Interviewer: The starting design is an antibody Fv against an acyl carrier protein from Streptomycetaceae.

The target: MTDTYDVIRSVLTTTFRIPDDEISPERTLEQLELDSLALAEFALILQERLEVRVDEEHATRATTLAQVTEHLDTLRAQSVTTP

The starting design: VH: EVQLVESGGGLVQPGGSLRLSCAASGFTFGFSIMNWVRQAPGKGLEWVGEILRVGSRFTTHYAESVKGRFTISRDDSKNSLYLQMNSLKTEDTAVYYCARLGVYDKSPGYPDYYEAPWGQGTTVTVSS VL: DIVMTQTPLSLSVTPGQPASISCKSSQSLLQYSPYGELNWVLQKPGQSPQRLIYEVSNRDSGVPDRFSGSGSGTDFTLKISRVEAEDVGVYYCMQTAQLPTFGQGTKLEIK

Predicted starting complex, target first:
Amino acid sequence: MTDTYDVIRSVLTTTFRIPDDEISPERTLEQLELDSLALAEFALILQERLEVRVDEEHATRATTLAQVTEHLDTLRAQSVTTP
Amino acid sequence: EVQLVESGGGLVQPGGSLRLSCAASGFTFGFSIMNWVRQAPGKGLEWVGEILRVGSRFTTHYAESVKGRFTISRDDSKNSLYLQMNSLKTEDTAVYYCARLGVYDKSPGYPDYYEAPWGQGTTVTVSS
Amino acid sequence: DIVMTQTPLSLSVTPGQPASISCKSSQSLLQYSPYGELNWVLQKPGQSPQRLIYEVSNRDSGVPDRFSGSGSGTDFTLKISRVEAEDVGVYYCMQTAQLPTFGQGTKLEIK
């Protein structure tokens, strides 16, 4: 199973062209300059890549990438164990 | 049908300018990273540049060989991509393709997200 | 920039025989993408390029299963298990892990 943070970092660098040295677990979505439209696009890509359903209420501009990773890890564990 | 059609190529003198167009159809253009790629006669493929939307803004990146001389723009209401080429050199002689190169469409619910179309190409000749 | 180096640059194959093309990147593509972001593109004579393989090993729609891609990190291979006349053209590897770059191309011909 591909590491969730590695997927997040990959999407930010390959799809959003954010420099790799500006990406770290402590960075907030606001610090990455992702506006609400970009965040919606980011969520859709992560849902496809990680095969999860992301509820719209789970991220704010103050959310860090570490927090996004933790939330997505939880969702991935739920989808793997559900019949 | 997913399609890209380039136009605007022609013969131009060194130092001149030319504007290429690329008309897109059959896929979600507004979410796509769009690219220009060129091929000099008898040579391989060379990436020229890209344009993508990040939030409410367009971002462009260029190959070093064309930076400062070429400008990529797009009009999502017309599903069109443009390449403005200024200060042309003989080394810019090539067939120019528009293409979607990236594997990941930003809209995975769209039926075209796996498509990587290339246009037929338009020829630019820079010669005295 | 990530430099892509292909070998061989030219390949002449008897119909029905296998072919193999190697592509090496100057940096590990895993540095930027867990998916590899390595693509194979074919340009048939007189035609525009078309993608055959994405993310190292996934065939695009309509690509015959005699084409297979493999590799990881810096070393990638495209294999054609049984070459057919329609397979002639120039094959390029292309990375999209960063700003795109192409290999030099490998020209495949039929003996």

How does it sit?

Designer: Every structure and outcome here is computed rather than measured. Numbering is sequential along each chain; H: and L: mark the binder's heavy and light chains, and unprefixed residues are the target's.

H:Glu50 forms a salt bridge with Arg17, a loop residue also flanked by H:Leu52, H:His61 and L:Leu99. The first light-chain loop lies along the helix from Asp6 to Ser10. On another helix, Arg49 meets H:Tyr104, L:Tyr35 and L:Glu55.

Interviewer: The first step puts histidine in place of L:Tyr35, which touches Val7 and Arg49, and aspartate in place of L:Leu99, against Arg17. If I drop this pair, do I miss a better binder?

Designer: No, drop it; predicted binding declines sharply. No reliable pose emerges, so I can only suspect that both sites miss their hydrophobic packing.

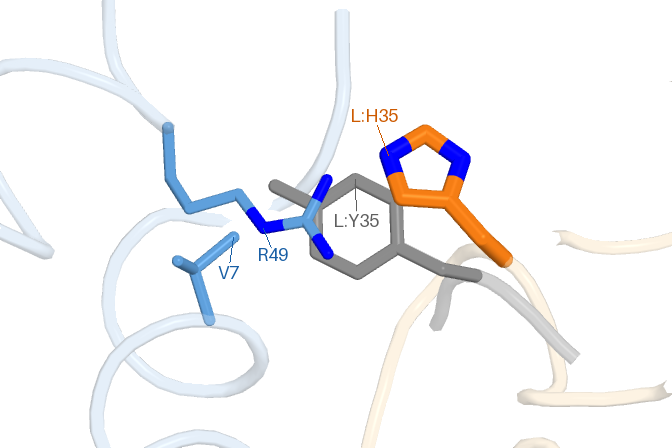
Histidine in place of L:Tyr35 near Val7 and Arg49, with the old side chain gray, the new orange and target residues blue. Each close-up shows one of several predicted models, with close polar atoms joined by dashes; only those that persist from model to model count as bonds in the text.

Interviewer: Next come arginine in place of H:Lys106, which grazes Glu41, Leu44 and Ile45; glutamate in place of L:Gln31, backbone-bonded to Arg9; and serine in place of L:Thr96, near Thr14 and Arg17. A step backward?

Designer: No, the prediction is more like standing still, so the baseline stays. The arginine contacts Thr15, Phe16 and Ile45 and pairs with Glu41, while the glutamate keeps the backbone hydrogen bond. The added contacts bring no evident benefit.

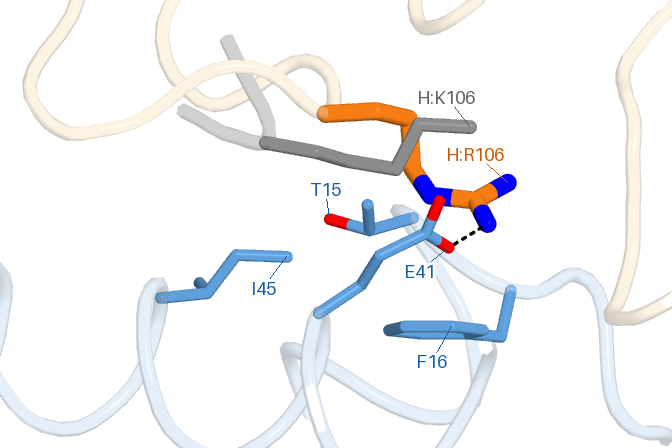
Arginine in place of H:Lys106, with Thr15, Phe16, Glu41 and Ile45.

Interviewer: What is the net effect of arginine in place of H:Leu52, against Phe16 and Arg17, lysine in place of H:Arg53, near Leu37, and glutamate again in place of L:Gln31?

Designer: A large predicted loss, with no dependable pose. The glutamate appears tolerated in the previous combination, so I suspect the positive charge introduced beside Arg17.

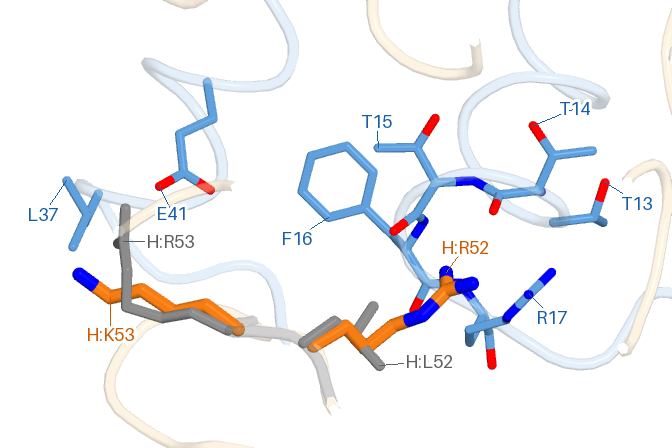
Arginine in place of H:Leu52 and lysine in place of H:Arg53, near Phe16, Arg17 and Leu37.

Interviewer: Take alanine in place of H:Gly55, brushing Asp35 and Leu37; arginine in place of H:Tyr104, hydrogen-bonded to Arg49; and threonine in place of L:Tyr32, skimming Ser10 and Thr13. Would skipping these cost me anything?

Designer: No, expected binding falls steeply. The placement becomes uncertain, though repulsion between the new arginine and Arg49 is one plausible cause.

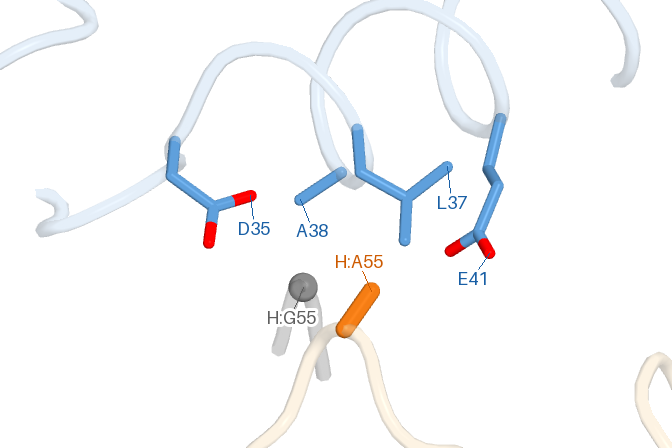
Alanine in place of H:Gly55, with Asp35, Leu37, Ala38 and Glu41.

Interviewer: Would phenylalanine in place of both H:Val54, just reaching Phe16, and L:Tyr32, loosely beside Thr13, be a step backward?

Designer: No, a predicted step forward, and the new baseline. H:Phe54 rests against Phe16 and Leu34, and L:Phe32 makes a backbone hydrogen bond to Thr13, although L:Ser33 loses its bond to Ser10. The ring probably fills a hydrophobic patch beyond valine's reach, but either mutation could contribute.

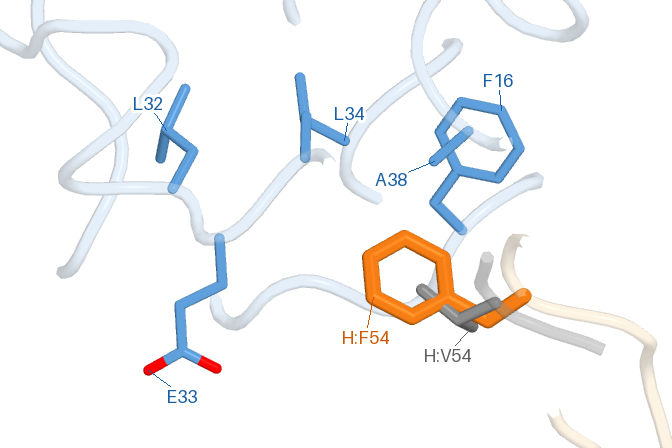
Phenylalanine in place of H:Val54, with Phe16, Leu34 and Ala38.

Interviewer: Now glycine in place of H:Tyr104, currently against Ile45 and Arg49, plus serine in place of H:Asp105 and glycine in place of H:Tyr110, two residues without lasting target contacts. The net effect?

Designer: A net gain in computed binding, so all three join the baseline. H:Ser105 hydrogen-bonds to Glu41, while neither glycine holds the target steadily. Removing a negative charge near Glu41 may help, as may a more flexible loop, despite a lost salt bridge from H:Arg53 to Glu41.

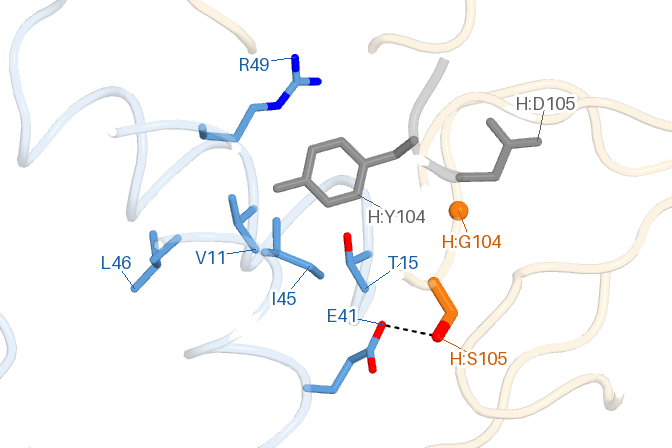
Glycine in place of H:Tyr104 and serine in place of H:Asp105, near Glu41, Ile45 and Arg49.

Interviewer: Consider methionine in place of H:Leu52, against Phe16 and Arg17, with arginine in place of H:Lys106, now backbone-bonded to Glu41 and paired with Glu48. Would dropping them mean missing a better binder?

Designer: No, drop them; modelled binding declines. Methionine keeps leucine's partners, but the arginine disengages and H:Ser105 loses its Glu41 bond. The altered loop may accommodate arginine less easily than the original does.

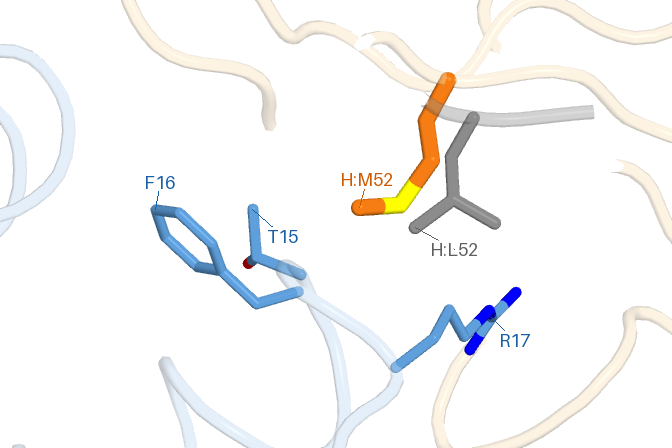
Methionine in place of H:Leu52, with Thr15, Phe16 and Arg17.

Interviewer: Is it a setback to put proline in place of L:Ser33, grazing Ser10, and arginine in place of L:Pro34, against Thr2, Asp6 and Val7?

Designer: Yes, predicted binding worsens greatly, with no trustworthy pose. Proline restricts the backbone, so shifting it along the loop could spoil the fit to the helix.

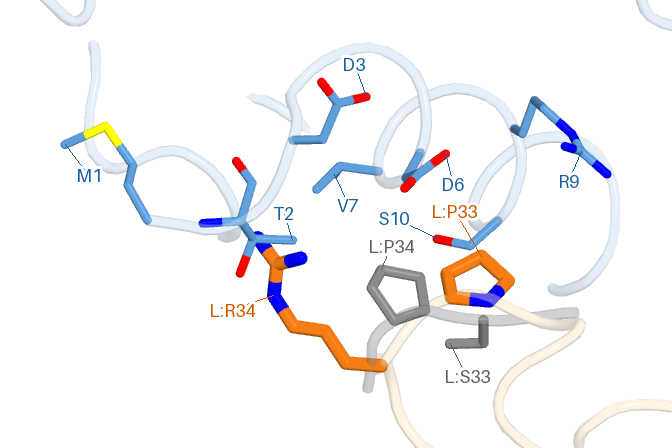
Proline in place of L:Ser33 and arginine in place of L:Pro34, near Asp6, Val7 and Ser10.

Interviewer: What comes of isoleucine in place of H:Phe31, covering Phe16, Leu37, Ala38 and Glu41; tryptophan in place of H:Leu52, against Phe16 and Arg17; and isoleucine in place of L:Thr96, near Thr14?

Designer: A large net loss in expected binding, and no settled pose. Removing one ring beside Phe16 while inserting a bulkier one nearby may disrupt the packing.

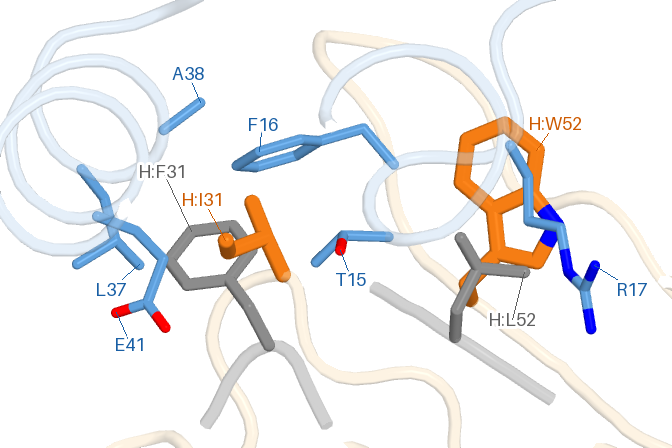
Isoleucine in place of H:Phe31 and tryptophan in place of H:Leu52, near Phe16, Arg17 and Leu37.

Interviewer: I'm tempted to skip tryptophan in place of H:Ile33, against Thr15 and Arg17, with aspartate in place of L:Glu55, salt-bridged to Arg49. Would I miss out?

Designer: No, computed binding is far weaker, and the pose is unresolved. Tryptophan might crowd its site, while the shorter aspartate might fall short of Arg49.

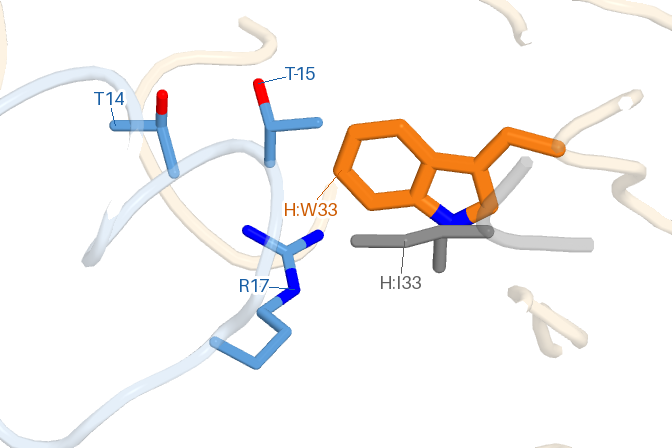
Tryptophan in place of H:Ile33, with Thr14, Thr15 and Arg17.

Interviewer: Next are leucine in place of H:Phe54, now touching Phe16, Ile18 and Glu33; arginine in place of H:Tyr114, hydrogen-bonded to Glu48; and phenylalanine in place of L:Tyr35, against Val7 and Arg49. A step backward?

Designer: Yes, modelled binding worsens. L:Phe35 keeps both partners, but leucine retains only Phe16, the arginine makes no lasting contact, and neighbouring H:Tyr113 lets go of Ile45 and Arg49. Lost aromatic packing is a likely reason.

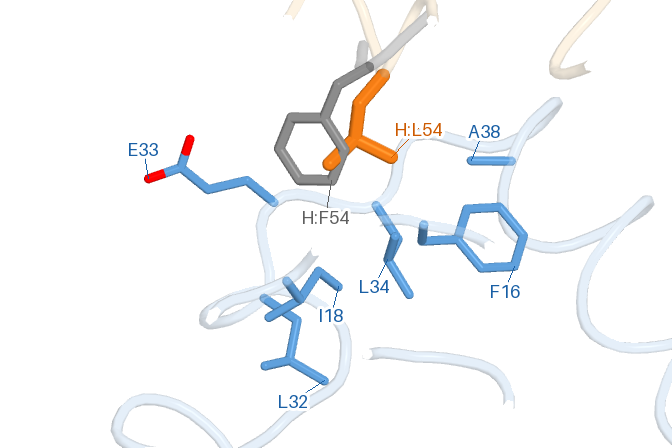
Leucine in place of H:Phe54, with Phe16, Ile18 and Glu33.

Interviewer: And the net effect of valine in place of both H:Phe54, on that same patch, and L:Phe32, now lightly touching Ser10 and Thr13?

Designer: A large predicted loss. H:Val54 holds only Phe16, L:Val32 stays peripheral, and H:Ser105 loses its Glu41 bond. This fits a need for a ring at H:54, without isolating it.

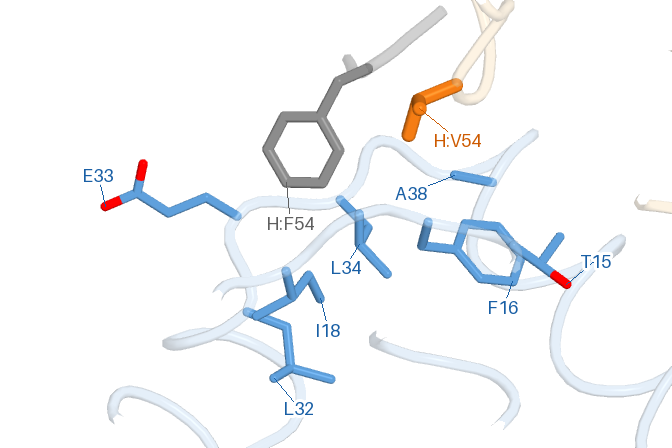
Valine in place of H:Phe54, with Phe16, Ile18 and Leu34.

Interviewer: Suppose I discard tryptophan in place of H:Phe54, beside Phe16, with phenylalanine in place of L:Tyr35, beside Val7 and Arg49. Do I lose a better binder?

Designer: No, expected binding declines. Tryptophan adds Leu32 and a hydrogen bond to Glu33, and L:Phe35 keeps its packing, though L:Pro34 loses Val7. These contacts don't readily explain the decline.

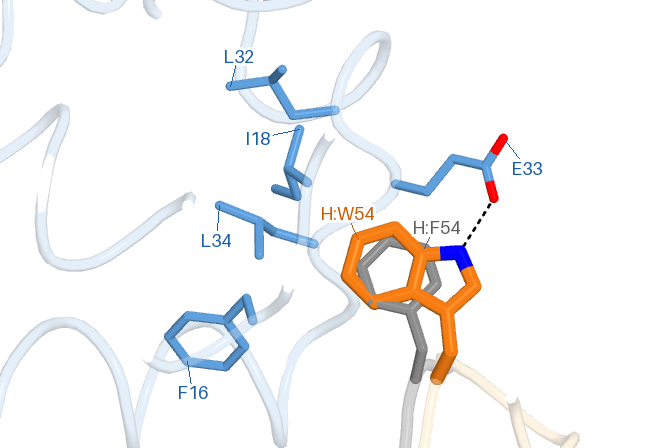
Tryptophan in place of H:Phe54, with Phe16, Leu32 and Glu33.

Interviewer: Would leucine in place of H:Ile33, against Thr15 and Arg17, again with phenylalanine in place of L:Tyr35, set the binder back?

Designer: Yes, predicted binding worsens. Leucine only skims those residues, suggesting that isoleucine's branching fits better. L:Phe35 packs as before, yet every variant carrying it fares worse, so the missing hydroxyl may matter too.

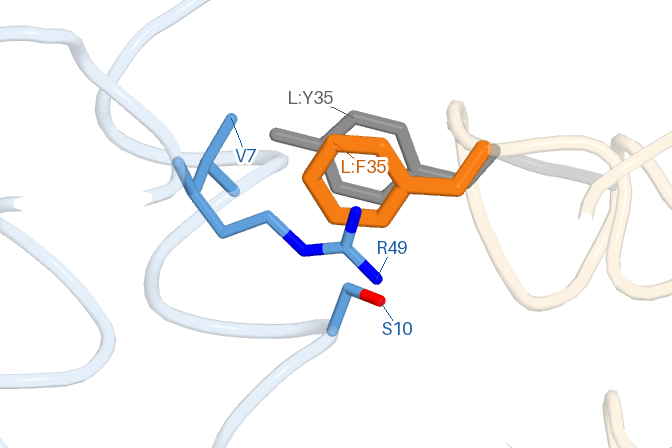
Phenylalanine in place of L:Tyr35, with Val7, Ser10 and Arg49.

Interviewer: What is the balance with tyrosine in place of H:Arg53, grazing Leu37, and isoleucine in place of L:Pro34, against Thr2, Asp6 and Val7?

Designer: A net gain in modelled binding, and both enter the baseline. L:Ile34 keeps Asp6 and Val7 and adds a backbone hydrogen bond to Ser10, perhaps because it has the amide hydrogen proline lacks. H:Tyr53 makes no steady contact but may help indirectly: H:Phe54 gains Leu34 and Ala38, and H:Ser56 bonds to Asp35.

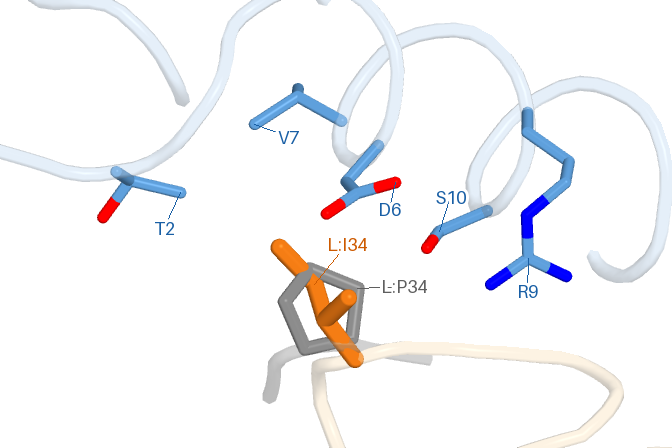
Isoleucine in place of L:Pro34, with Asp6, Val7 and Ser10.

Interviewer: Now glycine in place of H:Tyr113, which lies against Ile45 and Glu48 and hydrogen-bonds to Arg49, with histidine in place of L:Gln31, backbone-bonded to Arg9. Is anything lost by leaving these out?

Designer: No, computed binding drops sharply, with no convincing pose. Glycine presumably leaves a gap where the ring covers the helix, though histidine may share the blame.

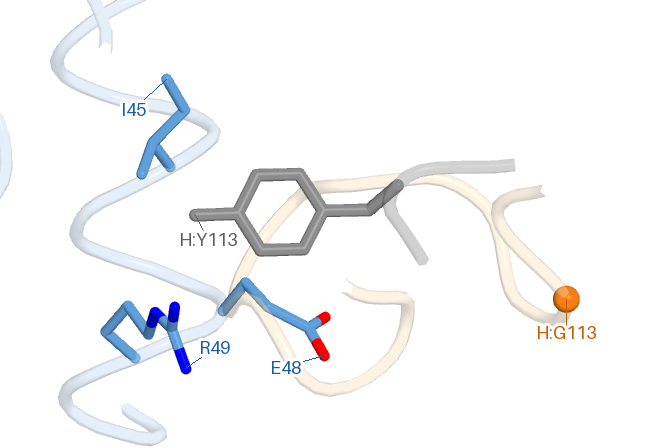
Glycine in place of H:Tyr113, with Ile45, Glu48 and Arg49.

Interviewer: Would phenylalanine in place of H:Ser105, hydrogen-bonded to Glu41, and glutamine in place of L:Ser33, against Ser10, be a step backward?

Designer: Yes, a large one in predicted binding. The glutamine hydrogen-bonds to Ser10, and the phenylalanine touches Thr15, Glu41 and Ile45. However, serine's Glu41 bond disappears and H:Lys106 comes off Leu44 and Ile45, so the ring may be displacing its own loop.

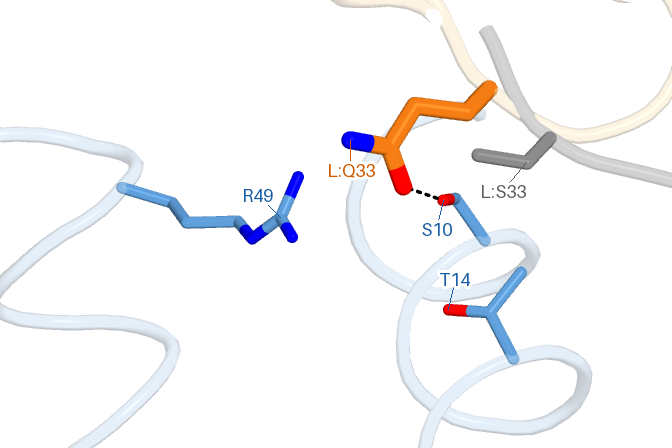
Glutamine in place of L:Ser33, with Ser10, Thr14 and Arg49.

Interviewer: Take aspartate in place of H:Gly55, near Glu33 and Asp35; threonine in place of H:Gly104, brushing Thr15, Glu41 and Ile45; and valine in place of H:Tyr113, on Ile45, Glu48 and Arg49. The net effect?

Designer: A large expected loss, without a reliable pose. Aspartate may repel the nearby acids, and valine probably cannot cover what tyrosine does.

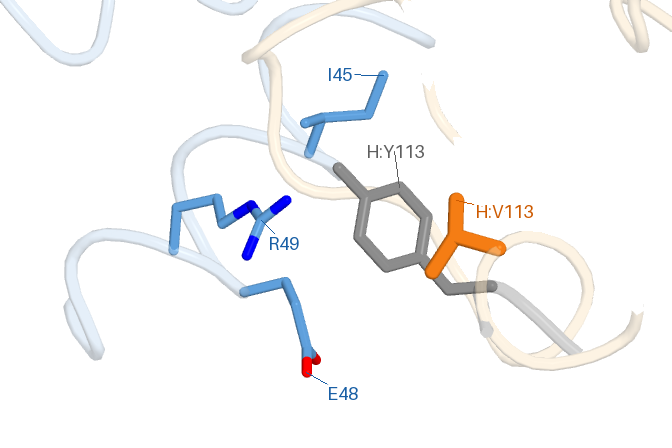
Valine in place of H:Tyr113, with Ile45, Glu48 and Arg49.

Interviewer: Which design comes out best?

Designer: The baseline carrying H:Tyr53, H:Phe54, H:Gly104, H:Ser105, H:Gly110, L:Phe32 and L:Ile34. It is predicted to bind far better than the start, with a confidently modelled interface.

Its sequence: VH: EVQLVESGGGLVQPGGSLRLSCAASGFTFGFSIMNWVRQAPGKGLEWVGEILYFGSRFTTHYAESVKGRFTISRDDSKNSLYLQMNSLKTEDTAVYYCARLGVGSKSPGGPDYYEAPWGQGTTVTVSS VL: DIVMTQTPLSLSVTPGQPASISCKSSQSLLQFSIYGELNWVLQKPGQSPQRLIYEVSNRDSGVPDRFSGSGSGTDFTLKISRVEAEDVGVYYCMQTAQLPTFGQGTKLEIK

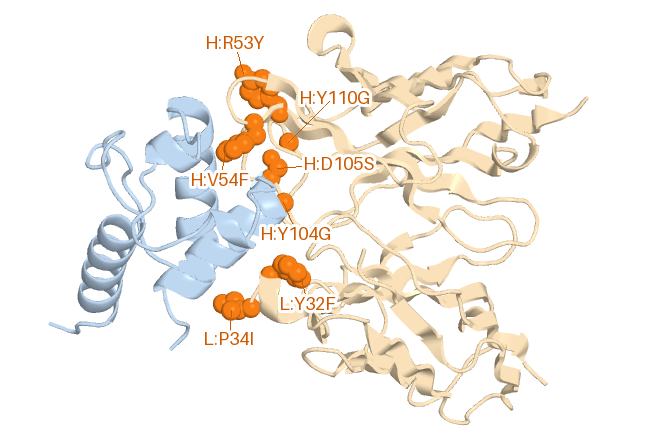
The final complex, with the target pale blue, the binder pale orange and side chains differing from the start as orange spheres.

Interviewer: What does this target want from a binder?

Designer: The predictions favor phenylalanines at H:31 and H:54 around Phe16, with H:Ile33, H:Leu52 and the acidic H:Glu50 enclosing Arg17. Along the helix from Glu41 to Arg49, they favor small hydrogen-bonding serines at H:105 and H:107, tyrosines at H:113 and H:114, and complementary charges: H:Lys106 for Glu48 and L:Glu55 for Arg49. Around Val7 and Ser10, they favor L:Ile34 and L:Tyr35, supported by backbone hydrogen bonds from their loop.

They argue against like charges beside Arg17, Arg49 or Asp35, bulky rings at H:33, H:52 or H:105, and shrinking H:Phe54 or H:Tyr113. Because the mutations come in groups, each single-position preference remains an inference.